# Antibody variants against an AraC-family transcriptional regulator

The target was an AraC-family transcriptional regulator from Bacteroidota, possibly a single domain of the full protein.

Target sequence: MNVEICLKGYLENRIVQAMDFIEKNYAEKIYLEDIAMEACLSKYHFIRIFKEINGITPHQYLTSVRIEKAKRLLEIEVAVAEVCFAVGFESITSFSMLFKRAAGVSPSFYLRQKDS

The site was mostly helical, with some loop residues, and mixed hydrophobic and charged side chains. The binder was an antibody Fv.

Starting design: VH: QVQLVQSGAEVKKPGASVKVSCKASGYIFRFQDINWVRQAPGQGLEWMGWIRPRDGTANYAQKVQGRVTMTADTSTSTAYMDLRSLRSDDTAVYYCARLNWWNFLERLDVWGQGTTVTVSS VL: DIVMTQTPLSLSVTPGQPASISCKSSQSYSESDGDANFYWYLQKPGQPPQLLIYKVSNRASGVPDRFSGSGSGTDFTLKISRVEAEDVGIYYCMQDFRSRYTFGQGTKVEIK

Computed backbone of the complex, before any changes:
């Protein structure tokens, strides 16, 4: 049995566990070391393997989870500043920029849009 | 290579149900929403809804609300669209399309080949 | 309900000539800087739709530079600087409103 072949399946499962950890803890301050520890990997290996599997970094994944949760809060008319901090961002400016990159419009515009 | 491959054509009678499958490959399936869009003969595109594989959340167009269920199986990387109480005006080609919300706003960037559903008495 | 209205609904073009398709939304989708969740798709005969333009004016990968998008507010335009035989099909505008998608009725482009 080739150790590298067996290790591939193991590493994929560890990356899924890291993604699940991020999804459960997205609103809290998360350190990359803690995420890597959940995957039982060194920080360097975790970032590389996570990006190879997902095409984005762990921090980018965390941001995407936060933005998806933010959309739901804006849709029930929670104010932008409250949404920002509720989903774990520390800066409204950073939140607004990242939200616009992901959603295509600013959080304020997203909040003001009404469905028919 | 990102691909969406759909199940084959279906012929159904009014009142029946149809379940169309959409198998994804070339990316991490749980990360991206799958949208369903249909096109009646000689007509334009009509968005039906989407399913989010990672948490099972779905959002349906009002026109089909109550008759459609969209699901996803992350273990097989397959999305499903189940349309019930079929009518003749449900005759259409049904497409699945990937929503790539993180790659800087490309929407519905990869489409399946389409599944023809014919509803006739 | 949001309505997307395309004009013309059908267009017959001599090869090498320009084409222009208009799409009007019943509601404004542009921010003050003109940015909008507005998209164009091409459905070639017998094929599924393919992404052509995203975010008003950005060409998707592999799309020739003869295609350009523009617009703001409620009015958006797709232009083809010189129509080729491979450009035949139905063009759809689409917009993303809070993760709900609405297509225009389509514009059929033919070569005469």
């Amino acid at each position: 049995m080739n150790v590298e072949i067996c290790l591939k399946g193991y590493l994929e499962n560890r990356i899924v566990q890291a993604m699940d950890f991020i999804e459960k803890n997205y609103a809290e301050k998360i350190y990359l070391e803690d995420i890597a520890m959940e995957a039982c990997l060194s920080k360097y290996h975790f970032i590389r393997i996570f990006k190879e599997i997902n095409g984005i970094t762990p921090h980018q994944y965390l941001t995407s989870v936060r933005i998806e949760k933010a959309k739901r809060l804006l849709e029930i008319e929670v104010a932008v500043a409250e949404v920002c901090f509720a989903v774990g961002f520390e800066s409204i400016t950073s939140f607004s920029m990242l939200f616009k990159r992901a959603a295509g419009v600013s959080p304020s515009f997203y909040l003001r849009q009404k469905d028919s | 290579q990102v691909q969406l491959v759909q199940s084959g054509a279906e012929v159904k009678k009014p009142g029946a149900s149809v379940k169309v499958s959409c198998k994804a490959s070339g990316y991490i399936f749980r990360f991206q929403d799958i949208n369903w869009v249909r096109q009646a003969p000689g007509q334009g595109l009509e968005w039906m809804g989407w399913i989010r594989p990672r948490d099972g959340t779905a959002n349906y167009a009002q026109k089909v609300q109550g008759r459609v269920t969209m699901t996803a199986d992350t273990s097989t990387s397959t999305a499903y669209m189940d349309l019930r109480s079929l009518r003749s005006d449900d005759t259409a080609v049904y497409y699945c399309a990937r929503l790539n919300w993180w790659n800087f706003l490309e929407r519905l960037d990869v489409w399946g080949q389409g599944t023809t559903v014919t509803v006739s008495s | 309900d949001i309505v997307m209205t395309q004009t013309p609904l059908s267009l017959s073009v001599t090869p090498g000539q320009p084409a222009s398709i208009s799409c009007k939304s019943s509601q404004s989708y542009s921010e003050s800087d003109g940015d909008a969740n507005f998209y164009w798709y091409l459905q070639k005969p017998g094929q599924p739709p393919q992404l052509l333009i995203y975010k008003v004016s950005n060409r998707a990968s592999g799309v020739p530079d003869r295609f350009s998008g523009s617009g703001s507010g409620t009015d958006f335009t797709l232009k083809i600087s010189r129509v080729e035989a491979e450009d035949v099909g139905i063009y759809y505008c689409m917009q993303d409103f809070r993760s709900r998608y609405t297509f225009g009725q389509g514009t059929k482009v033919e070569i005469k």

Binder residues are marked VH or VL and numbered sequentially along each chain; unmarked residues belong to the target. All structures and effects on binding described here came from computation, and none was measured in an experiment. Each design added one mutation to the working design, the best variant up to that point.

## Design 1: VL F97H

VL F97, in CDR-L3, lay against Q113, K114 and D115 at the target's C-terminal end. Histidine was predicted to be tolerated, and the starting sequence remained the working design. The smaller, more polar residue still touched Q113 and hydrogen-bonded to the K114 backbone, perhaps making up for the lost packing.

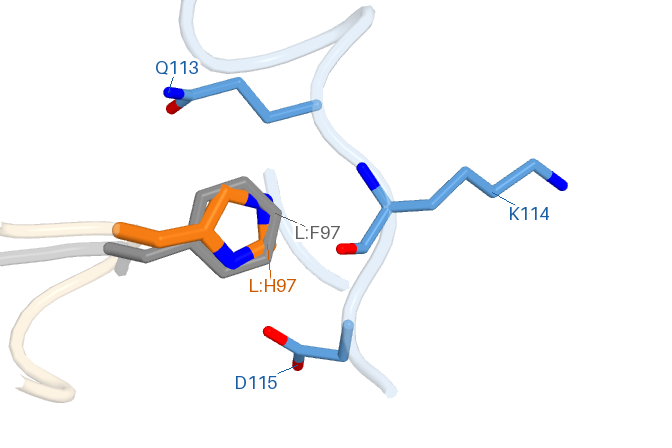
VL F97H, with the old side chain in gray, the new one in orange, and target residues Q113, K114 and D115 in blue. Here and below, any dashes link polar atoms that lie close in one sampled model; the description keeps to bonds found in a majority of the models.

## Design 2: VL S30V

Valine replaced VL S30, a CDR-L1 serine that only grazed F109. Predicted affinity was essentially unchanged, so the mutation was not kept. Valine made the same marginal contact, which suggested that its extra hydrophobic surface went unused.

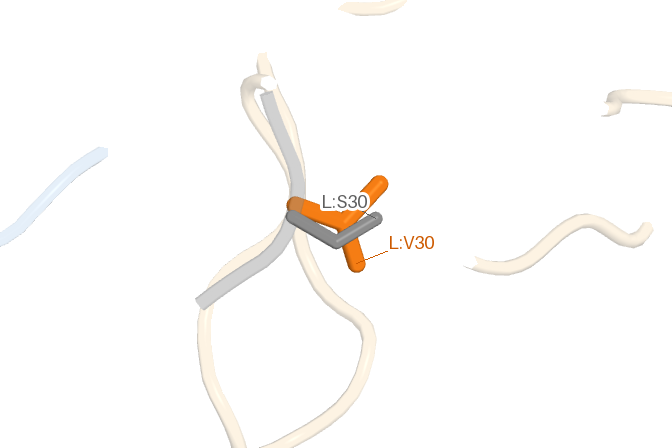
VL S30V, with no target residue near enough to be drawn.

## Design 3: VL G34S

VL G34, also in CDR-L1, had no stable contact with the target. The serine variant scored above the working design and took its place.

Serine made no lasting contact either, but the binder shifted on the target. VH I28 and VH F31 now reached V16, and VH W101 reached V65, while VL E31 left V105. Any benefit was probably indirect, since no interaction of the serine itself explained it.

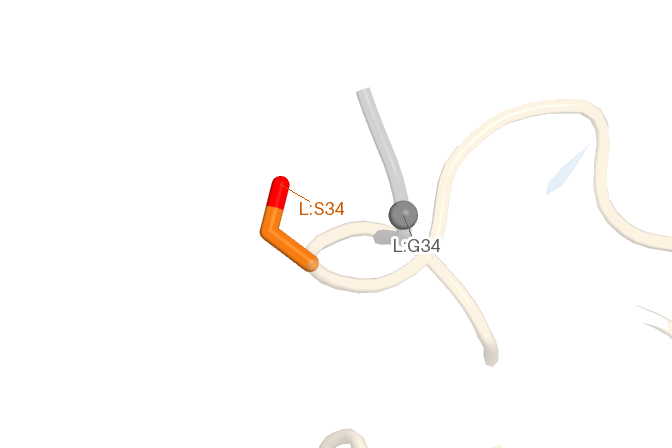
VL G34S, with the old binder superimposed on the new pose and no target residue close enough to show.

## Design 4: VH D33Y

VH D33, a CDR-H1 aspartate without a consistent target partner, was changed to tyrosine. Predicted affinity increased greatly, and the mutation joined VL G34S in the working design.

The tyrosine both packed against E68 and hydrogen-bonded to it. Elsewhere, VH I28 gained contact with E12, VH N103 with I56, and VH F104 with L98. A short, negative side chain is a poor partner for glutamate. Tyrosine probably suited the position because it removed that charge and was long enough to reach E68 with a ring and a hydrogen-bond donor.

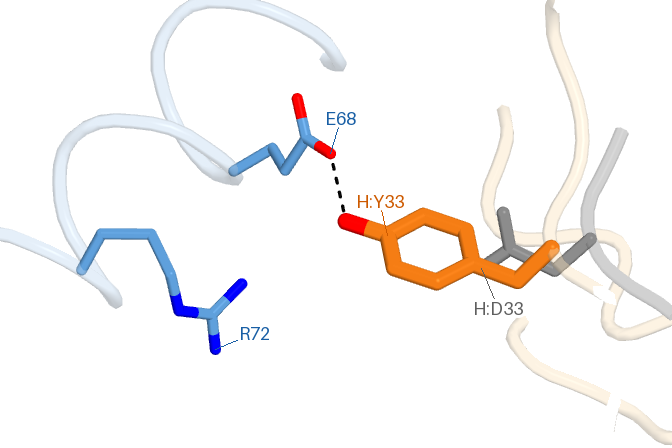
VH D33Y beside target residues E68 and R72.

## Design 5: VH F104Y

VH F104, in CDR-H3, sat among T63, I67, L98, R101 and A102, and mutation to tyrosine added a hydroxyl to its ring. The modelled interaction got weaker, and phenylalanine was retained.

Of those partners, tyrosine kept only A102. VL K55 also lost its hydrogen bond to the A102 backbone, and VH I28 left E12. Burying a hydroxyl without a partner is costly, so this largely nonpolar patch probably could not seat tyrosine as it had phenylalanine.

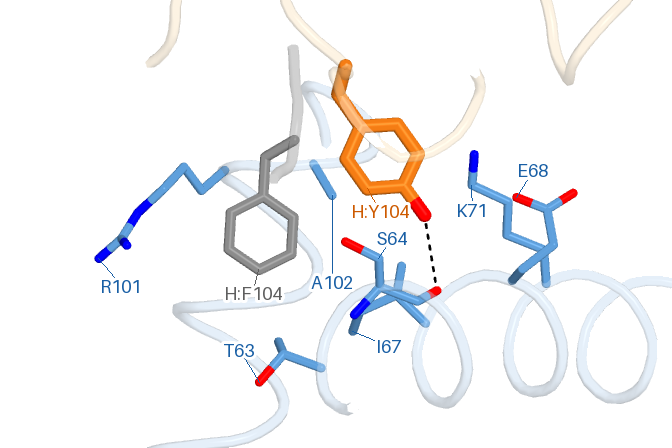
VH F104Y among target residues T63, S64, I67, E68, K71, R101 and A102.

## Design 6: VL S32T

Threonine was tried at VL S32, a CDR-L1 position with no persistent target contact. This design underperformed in silico and was set aside.

Threonine formed a hydrogen bond to K100, and VL E31 gained one to the S106 backbone. However, VH N103 lost contact with I56 and VH F104 with L98. The lost packing may have outweighed the new hydrogen bonds, which often add little when they compete with water.

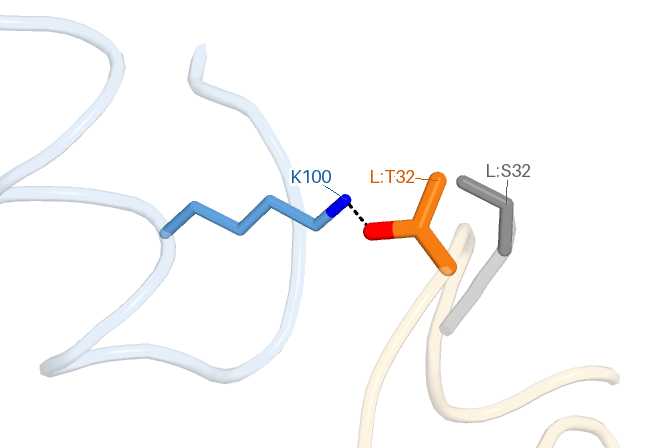
VL S32T next to target residue K100.

## Design 7: VH R52Y

VH R52, in CDR-H2, formed a salt bridge with E68 but also lay near the like charge of K69. With tyrosine in its place, the modelled interaction got stronger, and this became the working design.

Tyrosine took a different partner, E23, through packing and a hydrogen bond. VH F31 gained contact with D20, and VL E31 bonded to the S106 backbone. Relief of the repulsion with K69, together with these contacts, probably outweighed the costs: the salt bridge was gone, VH N103 left I56, and VH E106 came near the similarly charged E68.

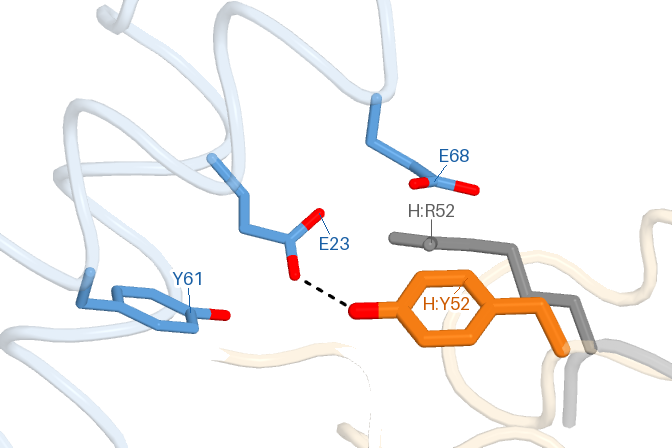
VH R52Y with target residues E23, Y61 and E68.

## Design 8: VL S34L

VL S34, still without a stable target contact, was mutated to leucine. The design scored about level with the working design, so serine stayed. Leucine found no partner either, which may explain why its bulk mattered little. New contacts of VH N103 with I56 and VL Y29 with V105 brought no net gain.

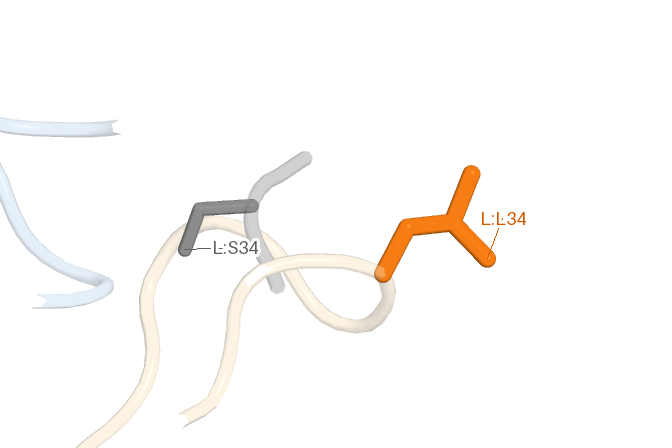
VL S34L, with the old binder overlaid on the new pose and no target residue within drawing range.

## Design 9: VH R54N

Asparagine replaced VH R54, a CDR-H2 arginine that formed salt bridges with D20 and E23 and rested against the latter. The mutation was predicted to be tolerated but was not carried forward. Asparagine offered only a hydrogen bond to E23, so the salt bridges apparently contributed little beyond what a neutral polar contact could supply.

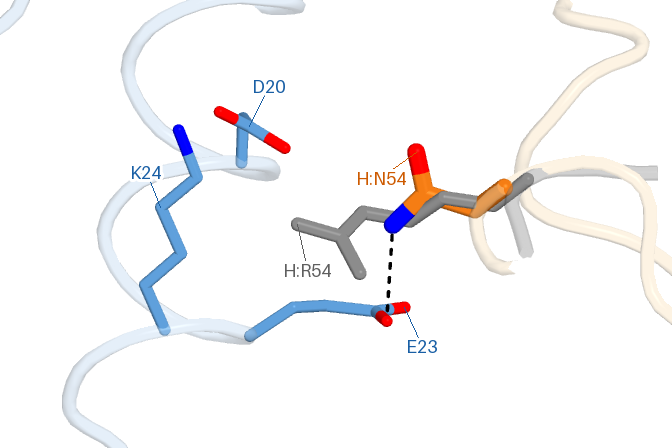
VH R54N near target residues D20, E23 and K24.

## Design 10: VH R30L

VH R30, in CDR-H1, formed a salt bridge with D20. Exchanging it for leucine left predicted affinity about the same, and arginine remained. Leucine merely brushed V16, while VL F97 gained contact with F109. This salt bridge also seemed dispensable, possibly because pairing charges costs them some of their hydration.

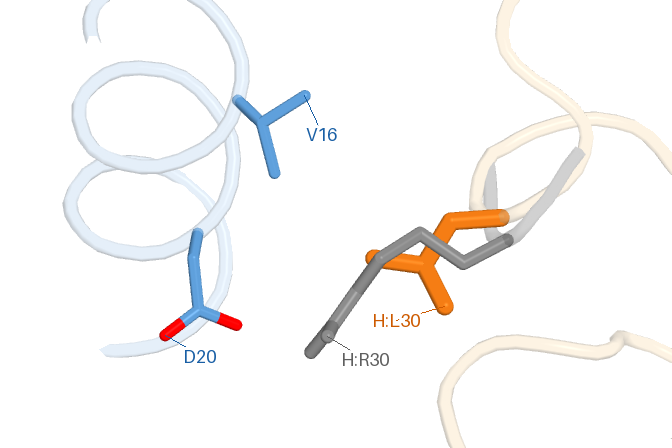
VH R30L alongside target residues V16 and D20.

## Design 11: VL E31M

VL E31, in CDR-L1, formed a salt bridge with K100, hydrogen-bonded to the side chain and backbone of S106, and leaned on F109. The methionine variant performed comparably in silico and was not adopted.

Methionine had only a glancing contact with K100, and VL R98 lost its packing against E75. However, VL D35 formed a salt bridge with K100. A neighboring acidic residue may therefore have compensated for the missing glutamate.

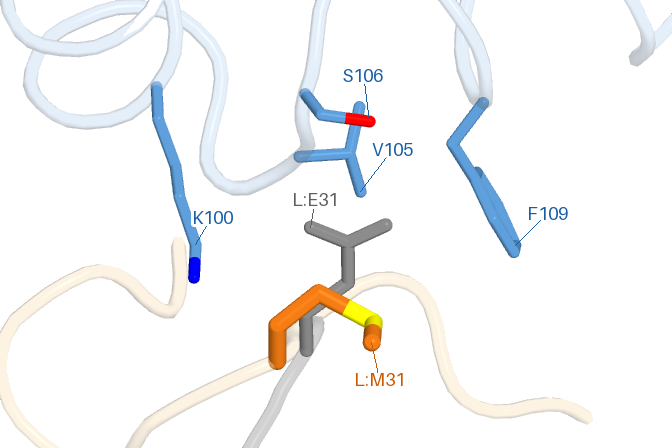
VL E31M with target residues K100, V105, S106 and F109.

## Design 12: VL S99I

VL S99, a CDR-L3 serine hydrogen-bonded to R72, was changed to isoleucine. The mutation was predicted to be severely damaging and was discarded.

Isoleucine lost the bond to R72 and scarcely reached E68. The losses extended across both chains: VH Y33 no longer packed against E68, nor VH Y52 against E23, and VL N37 lost its bond to the A102 backbone. A branched, nonpolar side chain probably fitted poorly in these charged surroundings and disturbed the wider interface.

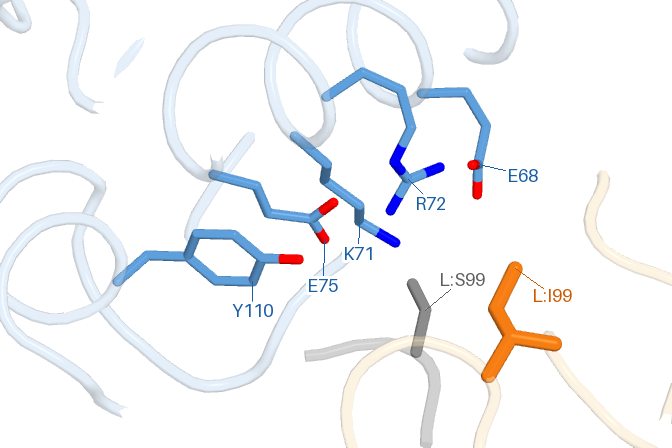
VL S99I among target residues E68, K71, R72, E75 and Y110.

## Design 13: VH N103I

VH N103, in CDR-H3, touched Q60 and used its backbone to hydrogen-bond to S64. With isoleucine there, the modelled interaction held steady, and the working design was unchanged.

Isoleucine preserved both contacts and added packing against T63, S64 and A102. Meanwhile, VH F104 lost T63, L98 and A102. The two neighbors appeared to compete for the same surface, so one gained what the other gave up.

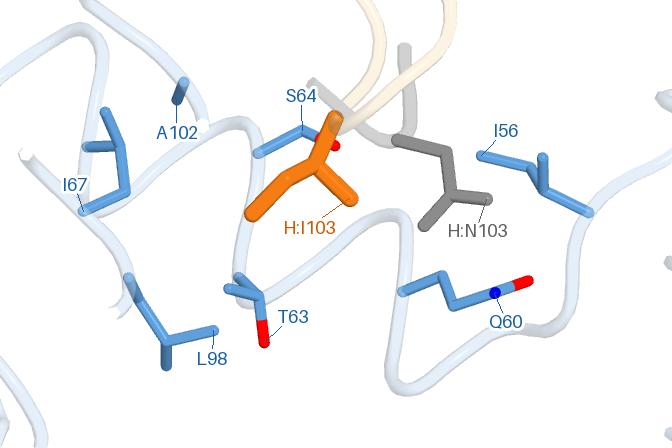
VH N103I with target residues I56, Q60, T63, S64, I67, L98 and A102.

## Design 14: VL F97L

Leucine was substituted for VL F97, which now lay against Q113 and D115. Predicted affinity hardly moved, and phenylalanine stayed. Leucine kept the Q113 contact, and VH N103 regained I56. Together with the histidine variant, this suggested that reaching Q113 was sufficient and did not require a particular ring.

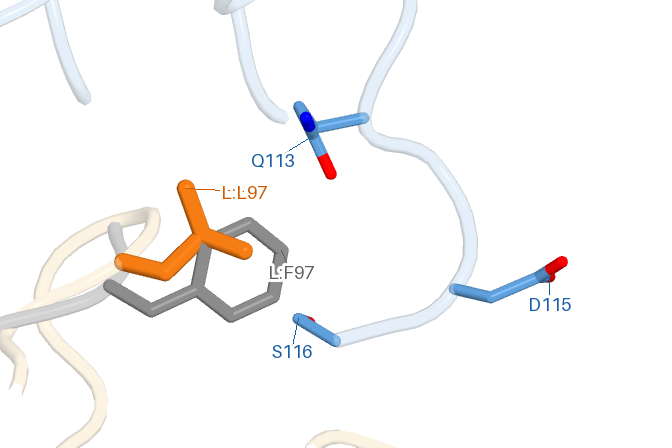
VL F97L beside target residues Q113, D115 and S116.

## Design 15: VL S34G

VL S34, which had no lasting target contact, was returned to glycine. The reversion scored on a par with the working design, so serine was kept. Glycine made no stable contact either. The contacts did not explain why the earlier advantage of serine had vanished, though it may have depended on the absence of the two VH tyrosines.

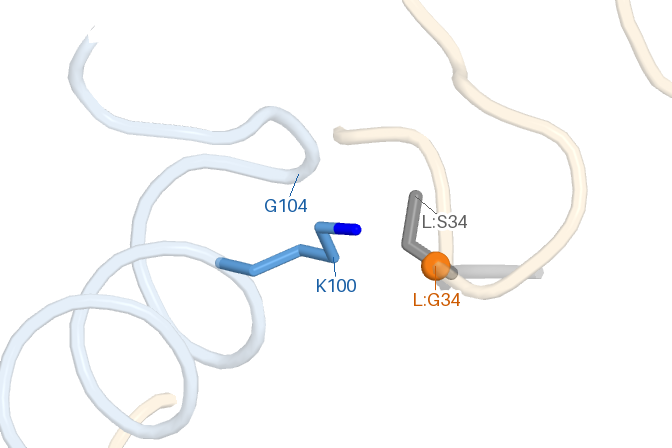
VL S34G near target residues K100 and G104.

## The final design

The best design overall was design 7, which carried VL G34S, VH D33Y and VH R52Y. It scored far above the start, and its interface was predicted with confidence.

Final design: VH: QVQLVQSGAEVKKPGASVKVSCKASGYIFRFQYINWVRQAPGQGLEWMGWIYPRDGTANYAQKVQGRVTMTADTSTSTAYMDLRSLRSDDTAVYYCARLNWWNFLERLDVWGQGTTVTVSS VL: DIVMTQTPLSLSVTPGQPASISCKSSQSYSESDSDANFYWYLQKPGQPPQLLIYKVSNRASGVPDRFSGSGSGTDFTLKISRVEAEDVGIYYCMQDFRSRYTFGQGTKVEIK

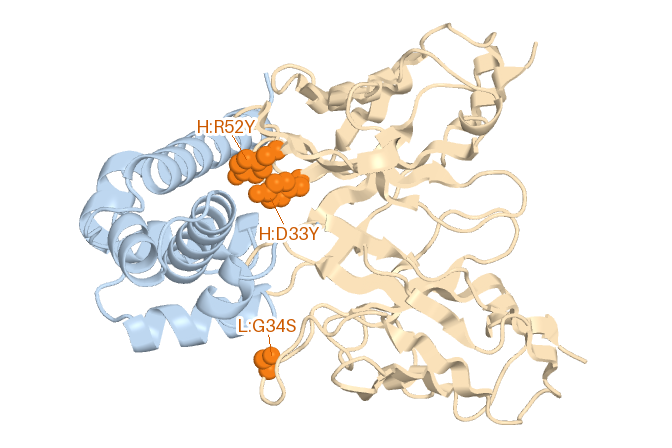
The final complex, with the target in pale blue, the binder in pale orange, and side chains that differ from the start as orange spheres.

## What this target wants from a binder

The predictions favored aromatic side chains against the target's helices. Tyrosines at VH 33 and VH 52 combined packing with hydrogen bonds to E68 and E23, respectively, with VH 33 giving the larger gain. VH 104 favored a nonpolar ring against I67, L98 and A102, and VL 99 a small polar side chain able to bond to R72. VH F31, VH W101 and VH W102 also packed broadly in the model, and VL R98 held the C-terminal region, but none of these was varied.

The predictions were more permissive at VH 30, VH 54 and VL 31, where salt bridges could be given up individually, and at VH 103, VL 30 and VL 97. The same held for VL 34 once both tyrosines were present. They argued against isoleucine at VL 99 above all, and also against aspartate at VH 33, a ring hydroxyl at VH 104, and threonine at VL 32.